Mutating a nanobody against a DUF2087 domain-containing protein

The target, a DUF2087 domain-containing protein from a Dehalococcoidia bacterium: MTTQPNRPEEHIEDPVAALHQRARQLDRLLDDRGRVVRWPKRHKHRQLILDYLIEHIEPRQVMTEREVGALLDSLHTFRDVPLLRRCLVDEGMLERKRDGSAYWRPHRA

The starting binder, a nanobody of 114 residues: DVQLQESGGGLVQAGGSLRLSCAASGSIFSLFFMGWWRQAPGKEREFVARILPEGRTYLADSVKGRFTISIDSAENTLALQMNRLKPEDTAVYYCFAYSSRLYWGQGTQVTVSS

Here is the predicted structure of the unmutated complex.
């Protein structure tokens, strides 16, 4: 029996266990007020944080740079709003005008 | 995609109790980080409680001893039991769930009168 190009021989972890692991990983990054407590070294953990943060912005909401900053400041404890804002923009999760006067979530299917 | 629907809100006298429920559409086995946030008029959204798949819970200091969070995996529902309610608990309560992304419900109004 010939295998397909999608590599059916790959090691596949239990998908439920993998989702539980991701939930625990994000939970360990949050305090008892739902704020992110550190910026981890691994990209996949950073992505969990960014996915969490962006969902606090409503899809059709347009915000100023100050408003985005205040929201991010309320959602983390390590006082690095510029880092988080830049990461959200660099990952394409937020878009903005070049002068920073407006930020929004890009339209997603 | 997951859709969340809150119910159980309403008007209650101070000292009373309410039980909020959050029903999830779709596959509940993919909803592993669930909880509640609330927002009072003119205030920022405030964390209330969360529960992990293994049953570990976290509650905000302002509700500890009064609120209990639980999940019924057989019925795909999340519950928030709110006892000894105070006027300051008045807010819209939002259910949330995490799986591959974070999902929010539309909210249910809780009003606690003195």
């Amino acid at each position: 029996m010939t295998t397909q190009p999608n590599r059916p021989e790959e090691h596949i972890e239990d998908p439920v266990a993998a989702l539980h692991q991701r939930a625990r990983q994000l939970d360990r990054l949050l305090d008892d007020r739902g704020r992110v407590v550190r910026w981890p070294k691994r990209h996949k953990h950073r992505q969990l944080i960014l996915d969490y943060l962006i969902e606090h912005i409503e899809p059709r909401q347009v915000m100023t740079e100050r408003e985005v900053g205040a929201l991010l400041d309320s959602l983390h404890t390590f006082r690095d709003v510029p880092l988080l804002r830049r990461c959200l923009v660099d990952e394409g999760m937020l878009e903005r005008k070049r002068d920073g006067s407006a930020y929004w979530r890009p339209h997603r299917a | 995609d997951v859709q969340l629907q809150e119910s159980g809100g309403g008007l209650v006298q101070a000292g009373g109790s309410l039980r909020l429920s959050c029903a999830a559409s779709g596959s509940i086995f993919s909803l592993f980080f669930m909880g509640w946030w609330r927002q009072a008029p003119g205030k920022e959204r405030e964390f209330v409680a969360r529960i992990l798949p293994e049953g570990r819970t976290y509650l905000a200091d302002s509700v500890k001893g009064r609120f209990t969070i639980s999940i019924d995996s057989a019925e795909n529902t999340l519950a928030l039991q709110m006892n000894r309610l105070k006027p300051e608990d008045t807010a819209v309560y939002y259910c949330f769930a995490y799986s591959s992304r974070l999902y929010w419900g539309q909210g249910t109004q809780v009003t606690v009168s003195s």

The site consisted mostly of target helices, including the stretches from Val16 to Asp27 and from Tyr52 to His56, along with a loop from Leu30 to Gly34. The binder's CDR1 lay against the first stretch and Leu30, CDR2 met target His20, Asp27 and the loop, and CDR3 reached target Leu26, Tyr52 and Glu55. Numbering is sequential along each chain and follows no antibody scheme.

All structures and binding outcomes here were computed, and none was measured. Each design was made from the best one so far, called the parent, and compared with it.

1. R50L and L102Y were made together. Binder Arg50 in CDR2 had formed a salt bridge with target Asp27 and a hydrogen bond to the Asp31 backbone, while Leu102 in CDR3 had rested on target Tyr52 and Glu55. The resulting interface was predicted to be less stable, so the starting design stayed. No reliable pose emerged. Leucine cannot make arginine's polar contacts, a likely cost, but the bulkier tyrosine may also have contributed.

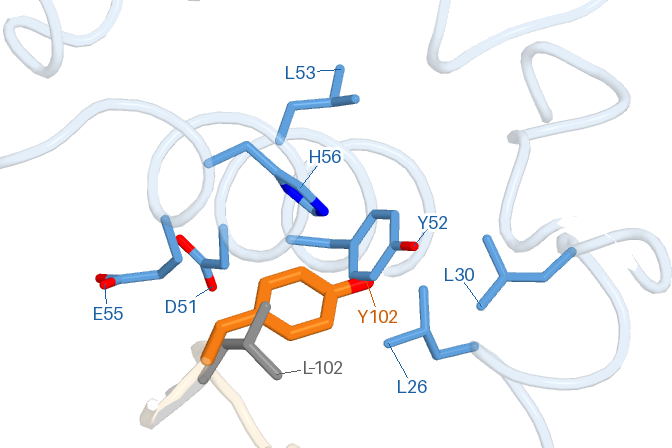
L102Y laid onto the parent's pose, with the old side chain gray, the new one orange and target residues, including Tyr52, Glu55 and His56, blue. In every panel, a dashed line is a polar contact in that particular model; the description keeps to bonds found in a majority of the models.

2. L52A and L102E changed two binder leucines, the first lying against target Asp27 and the second against target Tyr52 and Glu55. Carrying both, the binder was impaired in predicted binding and was dropped. Its placement was uncertain. A glutamate beside target Glu55 could be repelled, and alanine offers less packing surface, but the two effects were not separated.

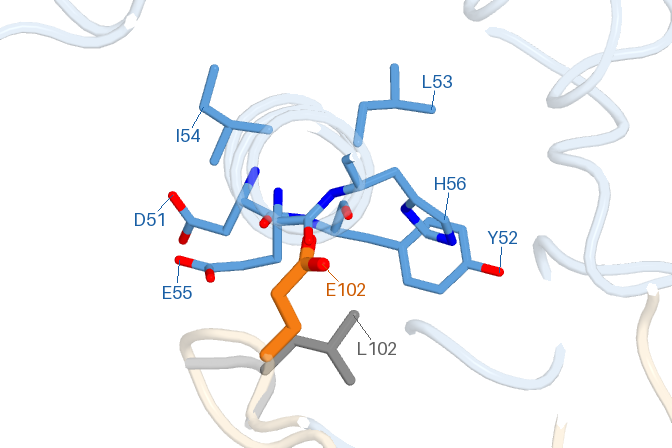
L102E laid onto the parent's pose, near target Asp51, Tyr52, Glu55 and His56.

3. P53F in CDR2 was paired with S99R in CDR3. Binder Pro53 had touched target His20, and Ser99 had only grazed target Leu19 and Arg22. The pair was computed to enhance affinity, and this design became the parent. Phe53 spread across target His20, Ala23 and Arg24, Arg99 found no consistent partner, and binder Glu54 gained a salt bridge to target Arg24. The ring's broader contact with the helix is a plausible reason, though neither mutation was tried alone.

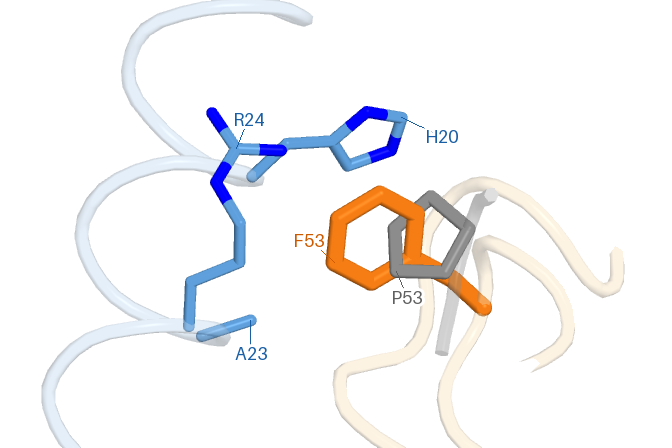
P53F with target His20, Ala23 and Arg24.

4. R101N replaced a CDR3 arginine that lay against target Glu55. Against the parent, modelled binding was far weaker, and the mutation was not kept. The new contacts could not be assigned with confidence. Asparagine is shorter and neutral, so it probably lacked both the reach and the charge that suited this acidic neighbour.

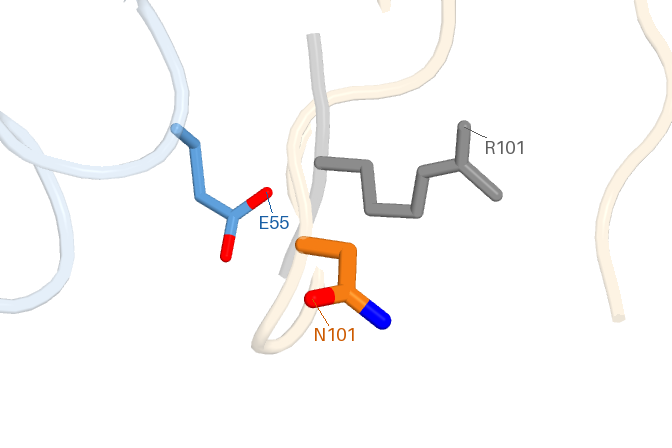
R101N with target Glu55.

5. R50E came with Y98I. In this parent, binder Arg50 paired with target Asp27 and hydrogen-bonded to the backbones of Asp31 and Asp32, while Tyr98 in CDR3 covered target Leu26, Tyr52 and Glu55. Binding was expected to fall sharply, and the parent stayed. There was no dependable pose to inspect. Placing a negative charge among aspartates was probably unfavorable, and losing the aromatic ring may have added to the cost.

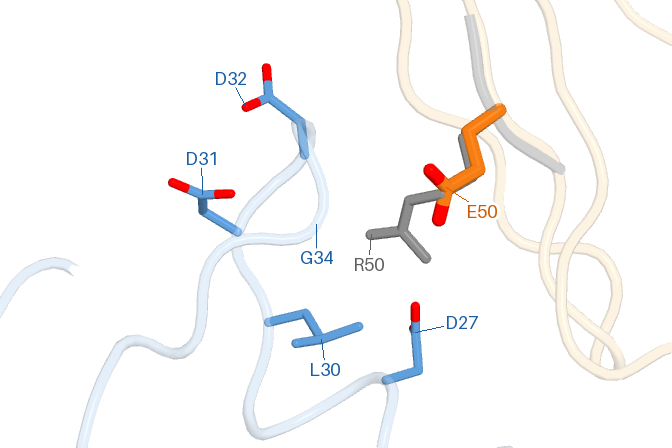
R50E laid onto the parent's pose, near target Asp27, Asp31 and Asp32.

6. L52G and E54D trimmed two CDR2 residues: Leu52, which touched target Asp27, and Glu54, which formed a salt bridge with target Arg24. The modelled interface was much less stable, and both were discarded. The binder could not be placed reliably. Glycine may have loosened the loop as well as removing a contact, and the shorter aspartate may have struggled to reach the arginine.

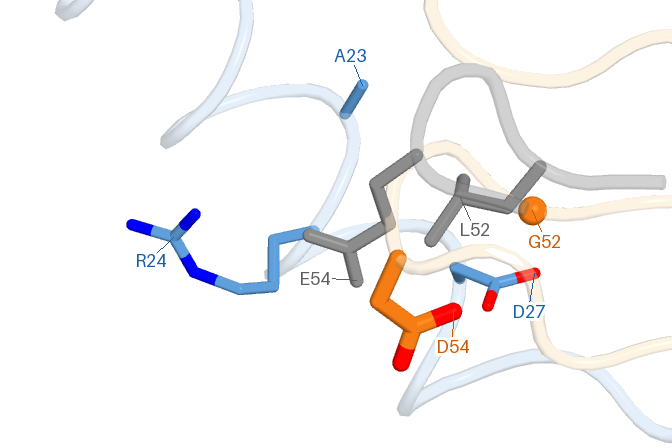
L52G and E54D with target Ala23, Arg24 and Asp27.

7. F53Y and L102M altered binder Phe53, which lay over target His20, Ala23 and Arg24, and binder Leu102, then against target Glu55 and His56. With these mutations the binder was greatly impaired in predicted binding, so the parent was retained. No trustworthy pose was available to explain why an added hydroxyl and a more flexible hydrophobic chain should together cost so much.

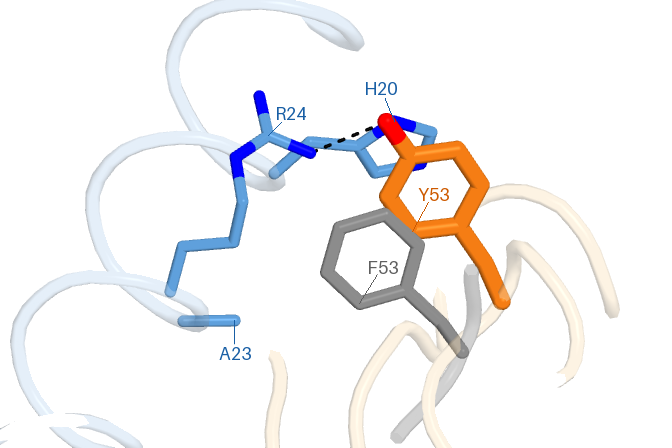
F53Y with target His20, Ala23 and Arg24.

8. L52R replaced the CDR2 leucine that rested against target Asp27. It was computed to be a strongly affinity-enhancing change and was carried forward. Arg52 formed a salt bridge with that aspartate, and the surrounding contacts shifted. Binder Phe32 gained target Arg24 and Asp27 while leaving Leu19, binder Phe47 left target Asp32, and binder Phe53 left target Arg24. The likely benefit was giving a carboxylate a positive partner where it had faced a hydrocarbon.

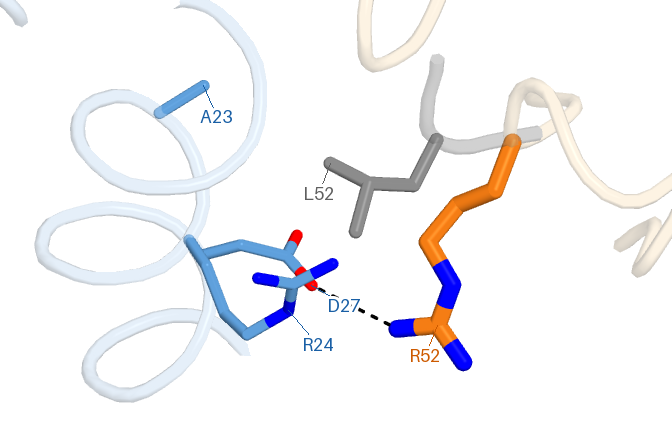
L52R with target Ala23, Arg24 and Asp27.

9. R50I exchanged the other binder arginine on target Asp27, the one that also bonded to the Asp31 and Asp32 backbones. Predicted binding was far weaker than the parent's, and Arg50 stayed. The pose was unresolved, but this single mutation suggested that binder Arg52 could not cover for its neighbour. Isoleucine supplies neither the charge nor the side-chain hydrogen bonds.

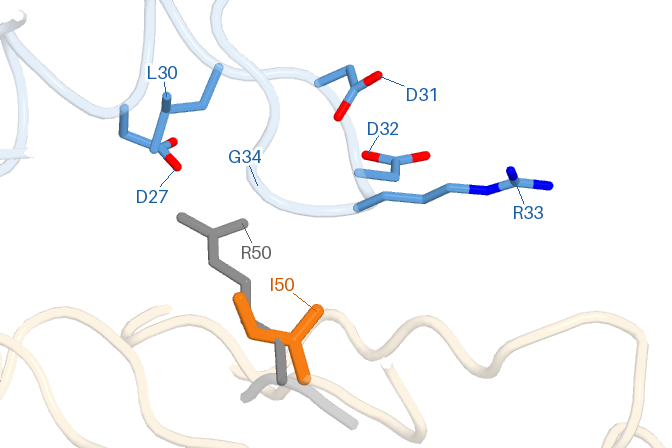
R50I with target Asp27 and the loop from Leu30 to Gly34.

10. S30R in CDR1 accompanied Y58F in CDR2. Binder Ser30 had brushed target Val16, Leu19 and His20, and Tyr58 had leaned on target Asp32 and Arg33. Binding was expected to fall steeply, and neither mutation was kept. Arg30 only skimmed target Leu19 and His20, while Phe58 held on to target Asp32 but lost Arg33. These modest contact changes did not explain so large a drop.

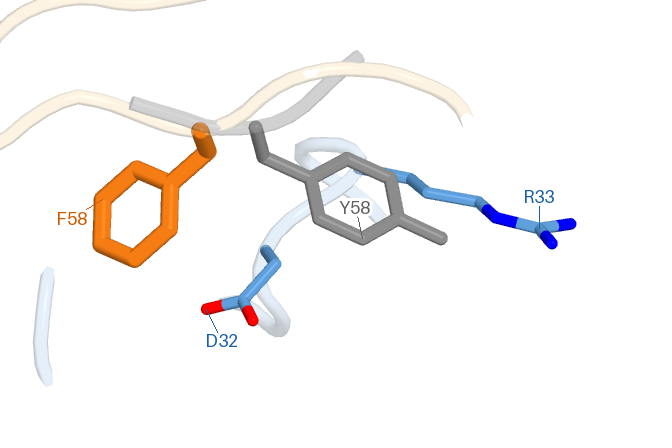
Y58F with target Asp32 and Arg33.

11. L102F put an aromatic ring in place of the binder leucine nestled against target Tyr52, Glu55 and His56. The interface afterwards was predicted to be much less stable, leaving the parent in place. No convincing pose was found. Since both side chains are hydrophobic, the spot probably depended on leucine's size and branched shape.

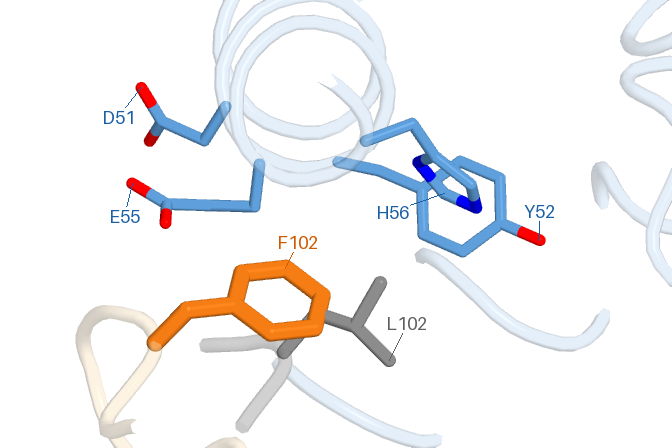
L102F with target Asp51, Tyr52, Glu55 and His56.

12. F29W and L102N were combined. Binder Phe29 in CDR1 had made a backbone hydrogen bond to target His20, and Leu102 had contacted target Tyr52, Glu55 and His56. Carrying the pair, the binder was severely impaired in modelled binding and was set aside. Its contacts were uncertain. Asparagine is roughly leucine's shape but polar, so it may have packed poorly, though the tryptophan could also have mattered.

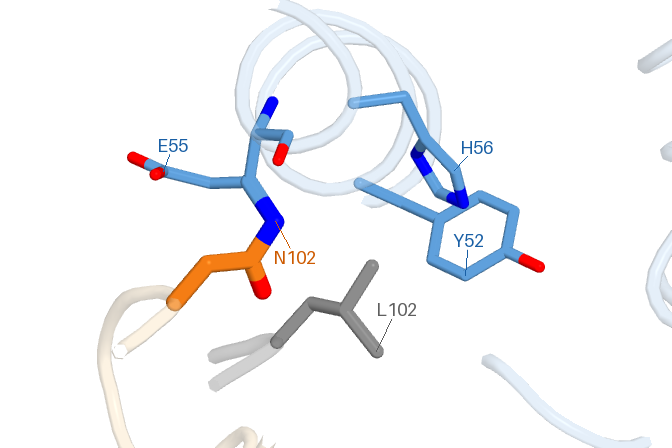
L102N with target Tyr52, Glu55 and His56.

13. R99I and L102H both fell in CDR3, where Arg99 by now touched target Leu19 and Leu102 sat against target Tyr52, Glu55 and His56. Together they were computed to reduce affinity greatly, and the parent stayed. The complex had no reliable geometry. A rigid, polar histidine may have fitted the leucine's place badly, but its effect was not separated from the isoleucine's.

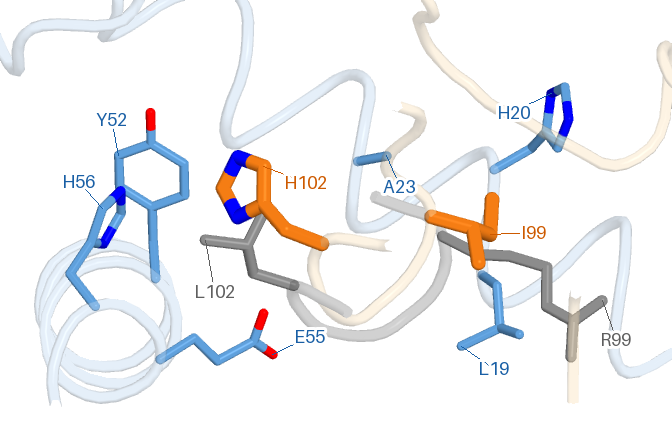
L102H and R99I with target residues including Leu19, Tyr52, Glu55 and His56.

14. Y58R and R99V replaced the binder tyrosine on target Asp32 and Arg33 and the binder arginine on target Leu19. Predicted binding was about equivalent to the parent's, so the parent was kept. Arg58 formed a salt bridge with target Asp32, and Val99 maintained the Leu19 contact. Backbone bonding to target His20 moved from binder Phe29 to Ser30 and Leu31, and binder Phe33 reached target Asp27, but Arg50 lost its bond to the target Asp32 backbone. Gains and losses may have cancelled.

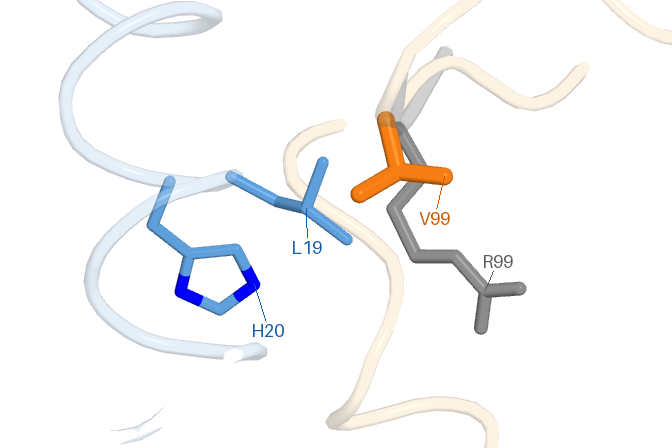
R99V with target Leu19 and His20.

15. F32V and F53Y changed two binder rings. Phe32 in CDR1 had spanned target His20, Ala23, Arg24 and Asp27, and Phe53 had shared His20 with it. Binding was expected to drop a long way, and the design was discarded. It gave no dependable pose. Valine probably could not cover the same length of helix, although the tyrosine may have carried its own penalty.

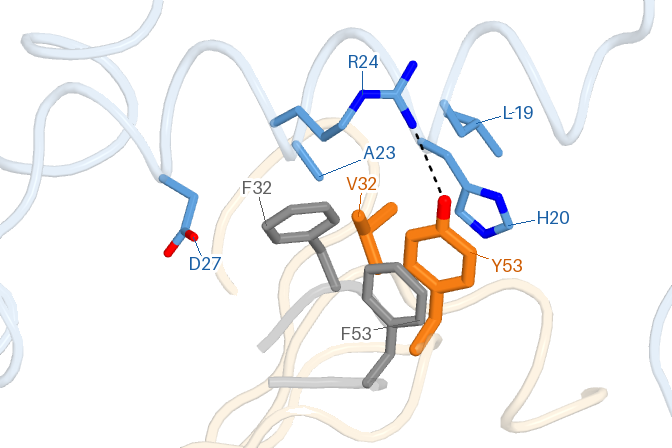
F32V and F53Y with target Leu19, His20, Ala23, Arg24 and Asp27.

16. R50H was tried with F53Y. Binder Arg50 had engaged target Asp27 and the Asp31 and Asp32 backbones, while Phe53 had touched target His20. The computed interface was far less stable, and the parent remained. The binder's position was unclear. Histidine is shorter than arginine and mostly neutral, so it likely could not sustain those bonds, but the tyrosine's share was again unknown.

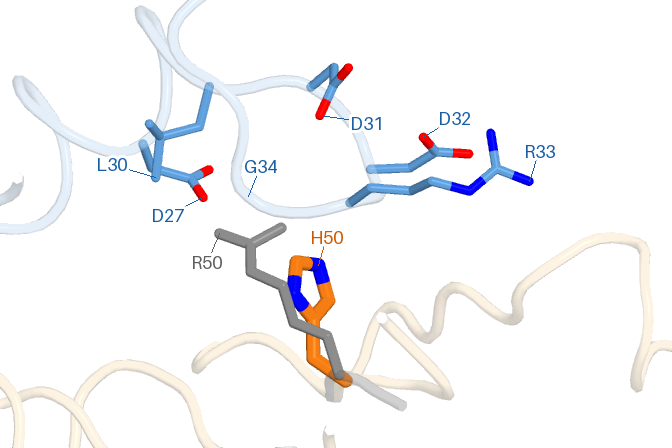
R50H with target Asp27 and the loop from Leu30 to Gly34.

17. F33Y added a hydroxyl to the CDR1 ring that rested on target Leu30. With this mutation alone, the binder was heavily impaired in predicted binding, so Phe33 stayed. No pose was firm enough to show why. One possibility is that the hydroxyl was crowded, or buried beside the leucine without a hydrogen-bond partner.

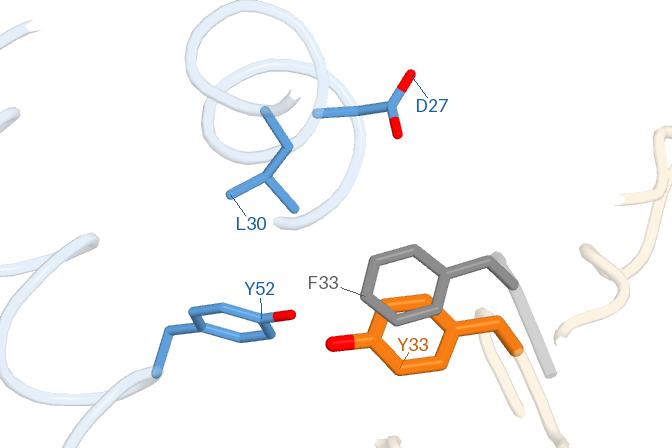
F33Y with target Asp27, Leu30 and Tyr52.

18. F32L replaced the binder ring lying along target His20, Ala23, Arg24 and Asp27. It was modelled as a strongly affinity-reducing change and was not retained. The new contacts were undetermined. Leucine, like the valine tried earlier, is hydrophobic but lacks a broad, flat face, which this stretch of helix seemed to prefer.

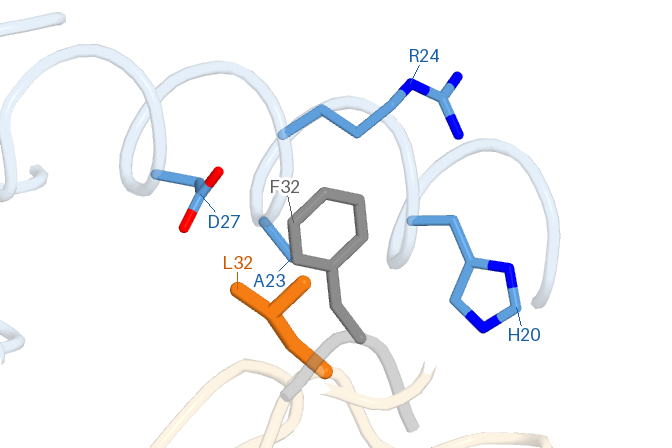
F32L with target His20, Ala23, Arg24 and Asp27.

19. F29S and Y58G replaced binder Phe29, with its backbone hydrogen bond to target His20, and binder Tyr58, which lay on target Asp32 and Arg33. Against the parent, predicted binding was stronger, and both were kept. Ser29 preserved the backbone bond, while Gly58 hardly reached target Asp32. Binder Arg52 gained packing against target Asp27 and a salt bridge to Asp32, and binder Arg50 met target Gly34. Removing the tyrosine may have made room for the arginines, though neither mutation was isolated.

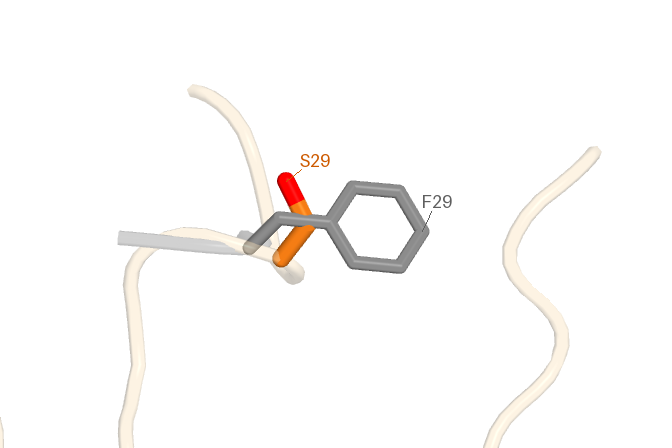
F29S, with no target residue close enough to be drawn.

Design 19 was the best overall and was predicted to bind far better than the start, with a confidently modelled interface. It carried F29S, L52R, P53F, Y58G and S99R.

Its sequence: DVQLQESGGGLVQAGGSLRLSCAASGSISSLFFMGWWRQAPGKEREFVARIRFEGRTGLADSVKGRFTISIDSAENTLALQMNRLKPEDTAVYYCFAYRSRLYWGQGTQVTVSS

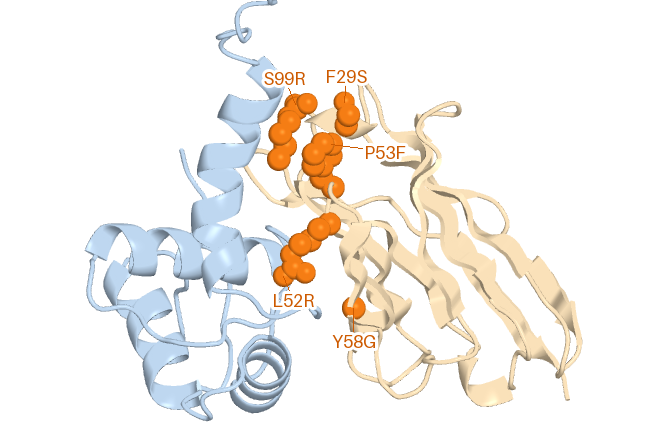
The whole final complex, with the target pale blue, the binder pale orange and side chains that differ from the start as orange spheres.

The predictions favored positive charge facing the target's Asp27 and Asp32. Binder Arg50 linked Asp27 to the backbone of the neighbouring loop, and Arg52 ended up paired with both aspartates. Single mutations supported arginine at each position, and also at binder position 101, opposite target Glu55. An extra salt bridge did not guarantee a gain, however, since the design containing Arg58 only matched its parent.

Around those charges, the predictions favored particular hydrophobic shapes: binder Phe32 along the target helix from His20 to Asp27, Phe33 on target Leu30, and Leu102 against target Tyr52, Glu55 and His56. Phenylalanine at binder position 53 and small residues at 29 and 58 were also favored, with the weaker support of paired mutations.

The changes to avoid, on this computed evidence, were replacing the binder's arginines at 50 and 101 and assuming that similar side chains were interchangeable. F32L, F33Y and L102F each caused a large predicted loss alone, and every design containing F53Y fared badly, although that mutation always had a companion.